Interviewer: What is the starting design, and how does it sit on its target?

Designer: It is a 69-residue minibinder against a GFA family protein from Vibrio. Every structure and binding effect described here is a computer prediction, not a measurement.

Target: MNNEYSFKASCHCGAVQIEFQSKSGELEQYGCSCSICTIRNSKMTPVPLALLQVKSGLNNLTLYQFHTMTAKHYFCKTCGIYTHHQRRSRPDQYAVNVACIHGVGK

Starting binder: SRLERMLRDMAYRLIEQLGIKLSERQKERLFRRALRQNLRRIEQSGMSYIQLEDFFFDKMDEVVYRYLN

Co-folded model of the target and the binder:
């Protein structure tokens, strides 16, 4: 519980800054198969809602929803970078775009 | 199995989230249909548990949709 590891993520222009924690320090990366993720060829990592905070640029995030309108997809309205979404199958989790995470997957 | 139980719990949660009143027998029948139709993909694809959650949720949604229409 007290051995949490912090990660930072941002869009390209820097307007959106996100911090989240991992209890293990390892980030599971997966290829998300939903239609919007397939178009983006994205790797994502799951994060419980309570462990992610938008530290700055909340007003620069725009929400996109489609189909049943249950998943909430977020991207920066300035640079267009998709930072994270609330999962449809697990609404208690976000998925974070691994490409936005500082120091991961380089 | 543990995977089957996880998928069943997810399928039942989907039905509840849709607000559809189905008997436990009807829920299990729809779950088994979705599982049977996708068993090869589930067993052979090498998907992680997270990928299986998203995949099966979509397939279950399709099965429920067809049942209602």
């Amino acid at each position: 519980m007290n051995n949490e590891y912090s990660f930072k993520a941002s869009c390209h222009c820097g307007a959106v800054q996100i911090e989240f924690q991992s209890k293990s320090g390892e980030l599971e990366q997966y290829g998300c198969s939903c239609s919007i993720c397939t178009i983006r060829n994205s790797k994502m990592t799951p994060v419980p809602l309570a462990l992610l905070q938008v530290k700055s640029g909340l007003n620069n995030l725009t929400l996109y929803q489609f189909h049943t309108m249950t998943a909430k997809h977020y991207f920066c309205k300035t640079c267009g970078i998709y930072t994270h979404h609330q999962r449809r199958s697990r609404p208690d989790q976000y998925a974070v775009n691994v490409a936005c995470i500082h120091g991961v997957g380089k | 199995s543990r995977l089957e139980r996880m998928l069943r719990d997810m399928a039942y949660r989907l039905i509840e989230q849709l607000g559809i009143k189905l008997s436990e027998r009807q829920k299990e029948r729809l779950f088994r249909r979705a599982l049977r139709q996708n068993l090869r993909r589930i067993e052979q694809s090498g998907m992680s548990y997270i990928q299986l959650e998203d995949f099966f949720f979509d397939k279950m949604d399709e099965v429920v949709y067809r049942y209602l229409n």

The binder lays its third helix across a site made mostly of loops. Its acidic E53, D54, D58 and D61 form salt bridges along the target's R87, R88 and R90. Binder I50 and Q51 lean on target Y30, while F57 rests against target R88 and S89.

Interviewer: What does E53T do to the binder?

Designer: It is predicted to bind far worse. E53 pairs with target R87 and R90, and the mutant has no reliable placement. Threonine, short and neutral, probably cannot replace those salt bridges.

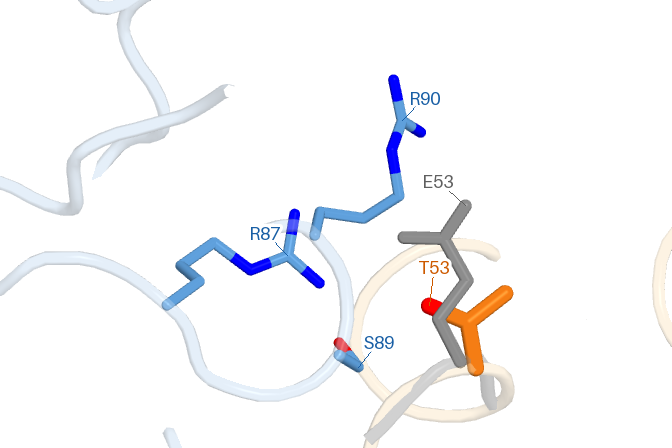
Binder edit E53T near target R87, S89 and R90, with the old side chain gray, the new one orange and target residues blue. Here and below, any dashes link polar atoms that lie close in one sampled model; the text counts only contacts that most of the models share.

Interviewer: And a larger residue, E53W?

Designer: A large predicted loss, again without a dependable pose. Tryptophan can stack against arginine but cannot balance its charge. With both a small and a large neutral residue faring badly, the acid seems to be what matters.

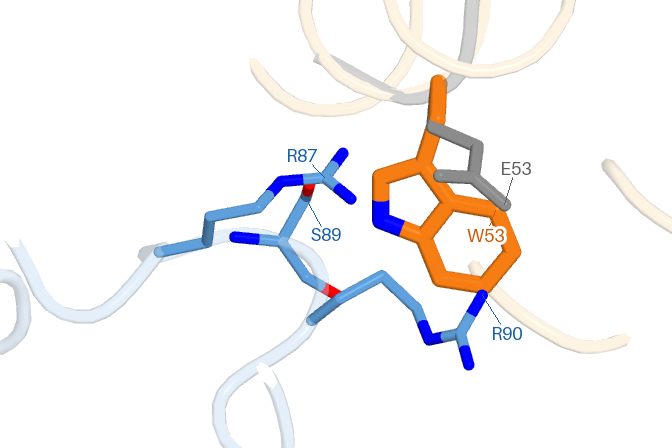
E53W beside target R87, S89 and R90.

Interviewer: What about I50V with D54H?

Designer: The predicted effect is strongly negative, and the binder's position becomes uncertain. Valine shortens the side chain touching target E28, Y30 and P46. Histidine replaces an acid that bridges to R87 and hydrogen-bonds to S89. I suspect the lost charge, but the edits are not separated.

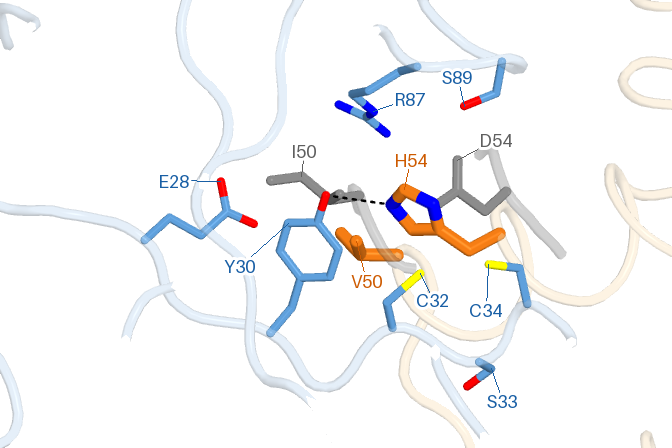
I50V and D54H, with target residues including Y30, R87 and S89.

Interviewer: How does I50A with D58N fare?

Designer: Predicted binding is about unchanged. A50 still touches target Y30 and makes a backbone hydrogen bond to R87, while binder S48 takes over contact with E28. N58 trades the salt bridge to R88 for a hydrogen bond. These replacements may offset what is lost. The starting design remains the current lead.

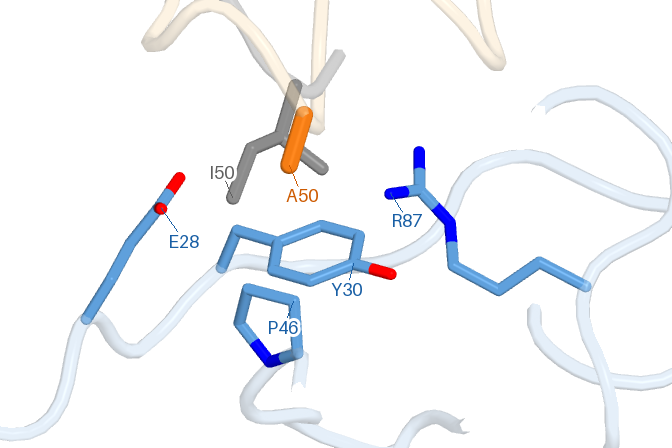
I50A among target E28, Y30, P46 and R87.

Interviewer: And Q51I with F57E?

Designer: That mutant is computed to be unfavorable, with no trustworthy pose. Isoleucine cannot make Q51's side-chain hydrogen bond to the backbone of target G31, and glutamate replaces the ring lying against R88 and S89. Either could be responsible.

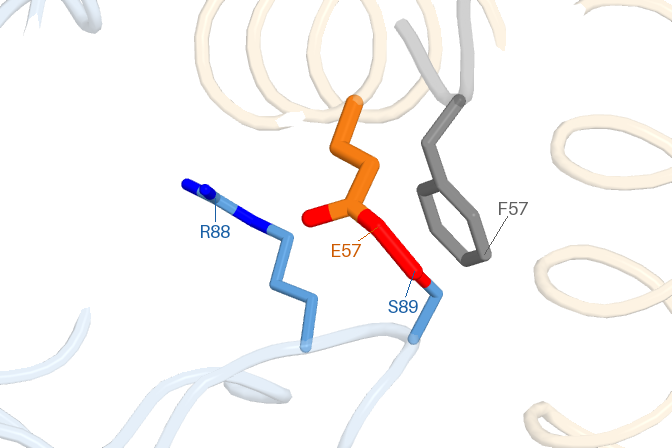
F57E next to target R88 and S89.

Interviewer: What happens with E62Y, further along the third helix?

Designer: It is predicted to bind better and becomes the current lead. E62 has no lasting contact, whereas tyrosine rests against target H67, a natural partner for a ring. The first helix also engages, with binder L14 touching R88 and Q17 hydrogen-bonding to its backbone. Binder I50 shifts from E28 to R87, so the benefit may extend beyond the new ring.

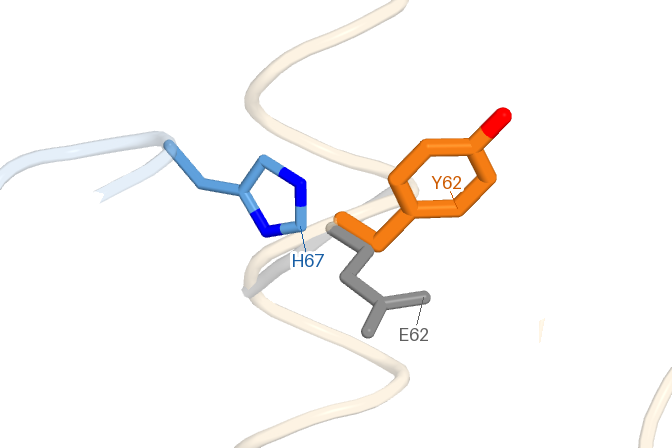
E62Y beside target H67.

Interviewer: What about F57T together with Y62M?

Designer: The predicted effect is neutral, so Y62 and F57 stay. T57 still meets target R88 and S89, and M62 still covers H67. Apparently neither contact strictly needs an aromatic ring.

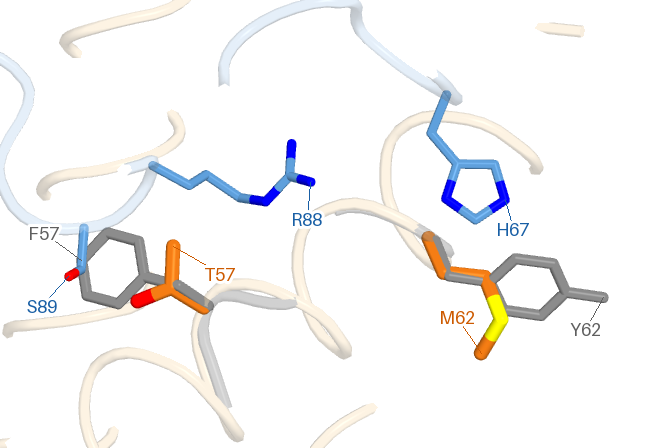
F57T and Y62M with target H67, R88 and S89.

Interviewer: Does V64A matter?

Designer: It is expected to make little difference. Valine only grazes target T68 and alanine loses that contact, so there is probably little at stake.

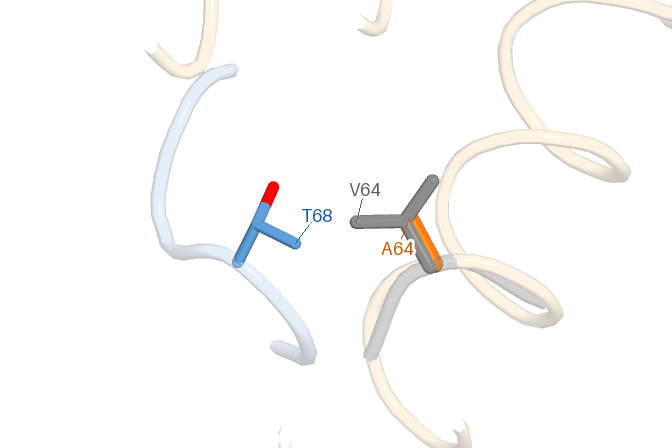
V64A near target T68.

Interviewer: And L14I with F55S?

Designer: Together they are expected to hurt badly. Unlike leucine, I14 only skims target R88. S55 gains a backbone hydrogen bond to S33, which phenylalanine merely brushes. Despite new contacts at H67 and T68, binder Q17 loses R88 and P91, and D54 loses a hydrogen bond to Y30. Isoleucine's branching may fit poorly, or removing F55 may loosen the binder's own fold.

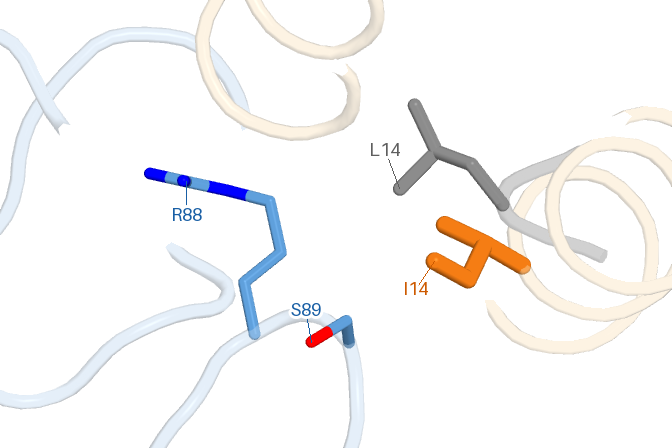
L14I beside target R88 and S89.

Interviewer: What does L14F do alone?

Designer: It gives a predicted gain and joins the current lead. Phenylalanine keeps leucine's contact with target R88 and also reaches T70, while binder D61 settles against H67. The broader, flat side chain plausibly fills this space more completely.

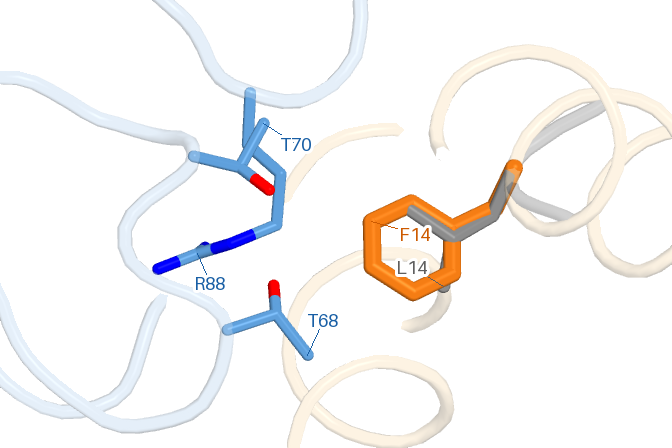
L14F among target T68, T70 and R88.

Interviewer: How about D58V?

Designer: The predicted effect is negative. In the current lead, D58 touches target C34, hydrogen-bonds to the side chain and backbone of S35, and bridges to R88. Valine touches C34, F66 and R88 but makes none of those polar bonds, which likely explains the loss.

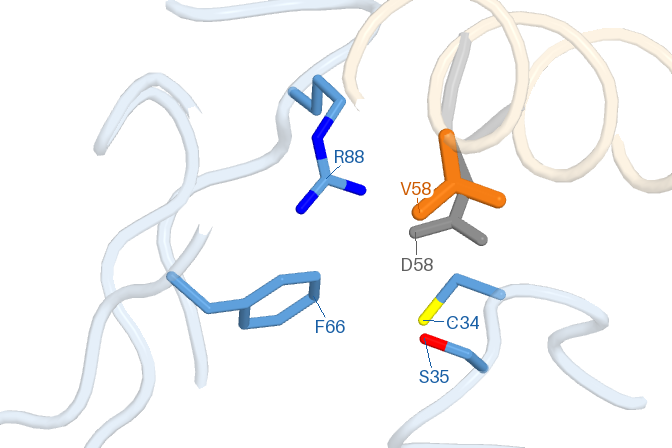
D58V with target C34, S35, F66 and R88.

Interviewer: And Q17I with D58E?

Designer: This pair is computed to be favorable, and both edits enter the current lead. I17 gives up the hydrogen bond to target R88's backbone but stays against P91, a suitable nonpolar partner. The longer E58 keeps the bonds to S35 and reaches F66, though it now lies against R88 without a salt bridge. Neither edit can take the credit alone.

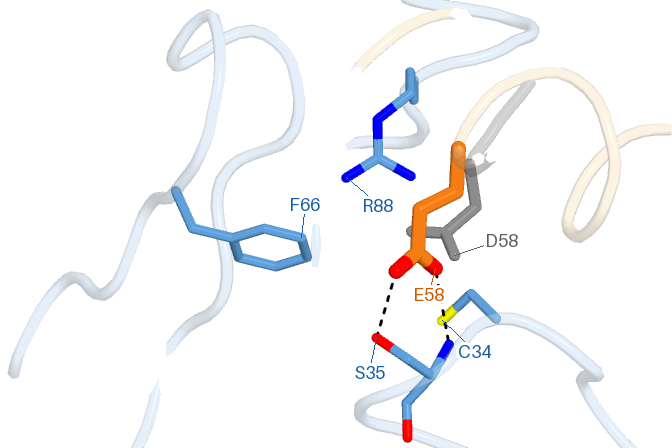
D58E with target C34, S35, F66 and R88.

Interviewer: What comes of Y62W?

Designer: It is predicted to bind about as well, so tyrosine stays. Tryptophan covers the same target H67, and binder F55 adds a backbone hydrogen bond to S33. The extra bulk seems to offer nothing.

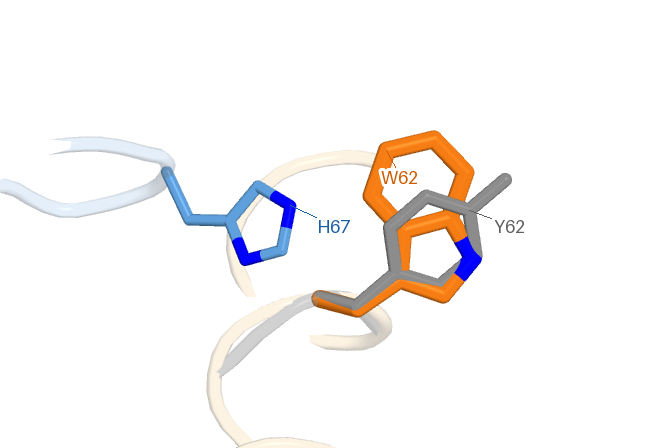
Y62W beside target H67.

Interviewer: And its neighbor, with D61W?

Designer: That is computed to be strongly unfavorable. D61 nestles against target H67, hydrogen-bonds to T68's side chain and backbone, and bridges to R88. The mutant has no credible pose, probably because a bulky neutral ring neither fits there nor replaces those bonds.

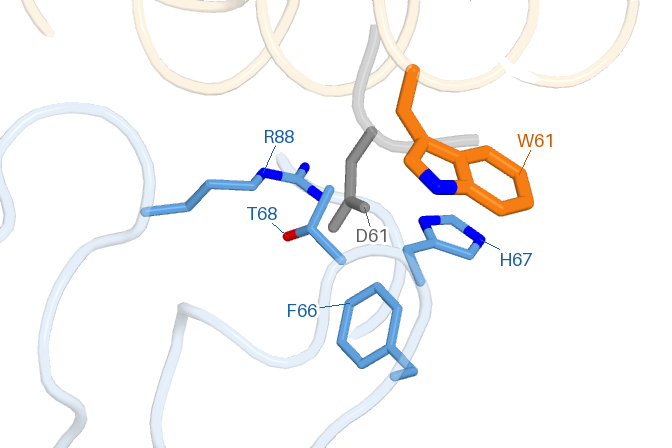
D61W among target F66, H67, T68 and R88.

Interviewer: What about reversing a charge with E58K?

Designer: The mutant is predicted to bind much worse. Lysine only brushes target S33, C34, S35 and R88, losing glutamate's hydrogen bonds to S35 and its contact with F66. Binder E53 picks up S89, but D54 leaves C32. Lysine cannot accept those hydrogen bonds, and R88 likely repels it.

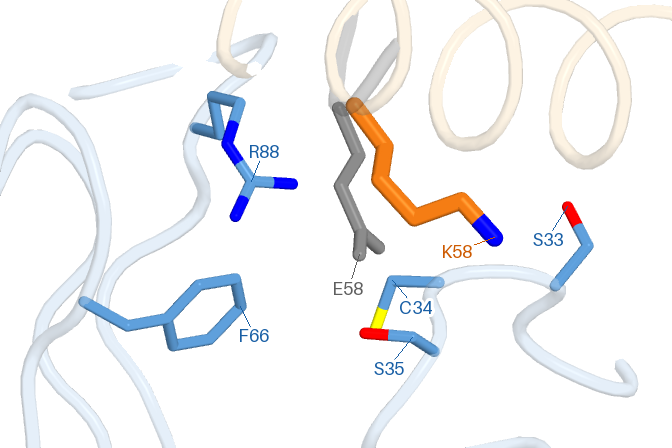
E58K with target S33, C34, S35, F66 and R88.

Interviewer: And L18T, in the first helix?

Designer: No real change is predicted, and leucine stays. L18 rests on target T68, while threonine makes only glancing contact with T68 and T70. Binder V64 moves against T68 and F55 gains a backbone hydrogen bond to S33, perhaps compensating.

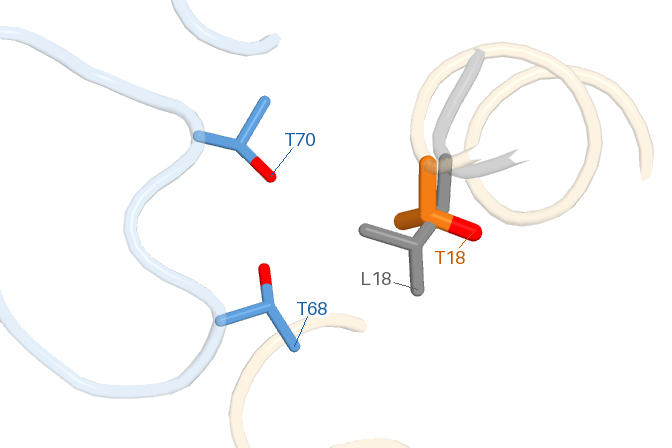
L18T near target T68 and T70.

Interviewer: Which design comes out best overall?

Designer: The one carrying L14F, Q17I, D58E and E62Y. It is predicted to bind far better than the start, with a confidently modelled interface.

Final binder: SRLERMLRDMAYRFIEILGIKLSERQKERLFRRALRQNLRRIEQSGMSYIQLEDFFFEKMDYVVYRYLN

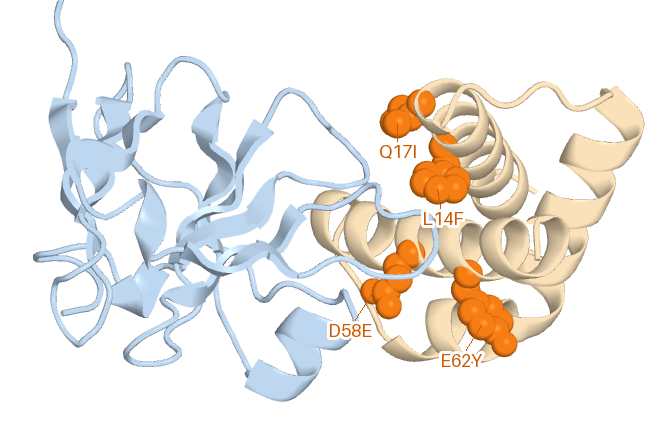
The final complex, with the target pale blue, the binder pale orange and side chains that differ from the start as orange spheres.

Interviewer: What does this target want from a binder?

Designer: The predictions favor an acidic helix face along the target's arginines: binder E53 against R87 and R90, D61 between T68 and R88, and probably D54 against R87. Position 58 suits a hydrogen-bond acceptor for target S35, and glutamate also reaches F66.

Around these, they favor phenylalanine at binder position 14 against target T70 and R88, and a sizeable uncharged residue at 62 over H67. Isoleucine at 17 against P91 fits too, though its own contribution is unresolved. Binder positions 18 and 64 look tolerant, as do 50 and 57 in some combinations.

They argue against removing the acid at 53, putting a bulky ring at 61, or placing a purely nonpolar or positive side chain at 58.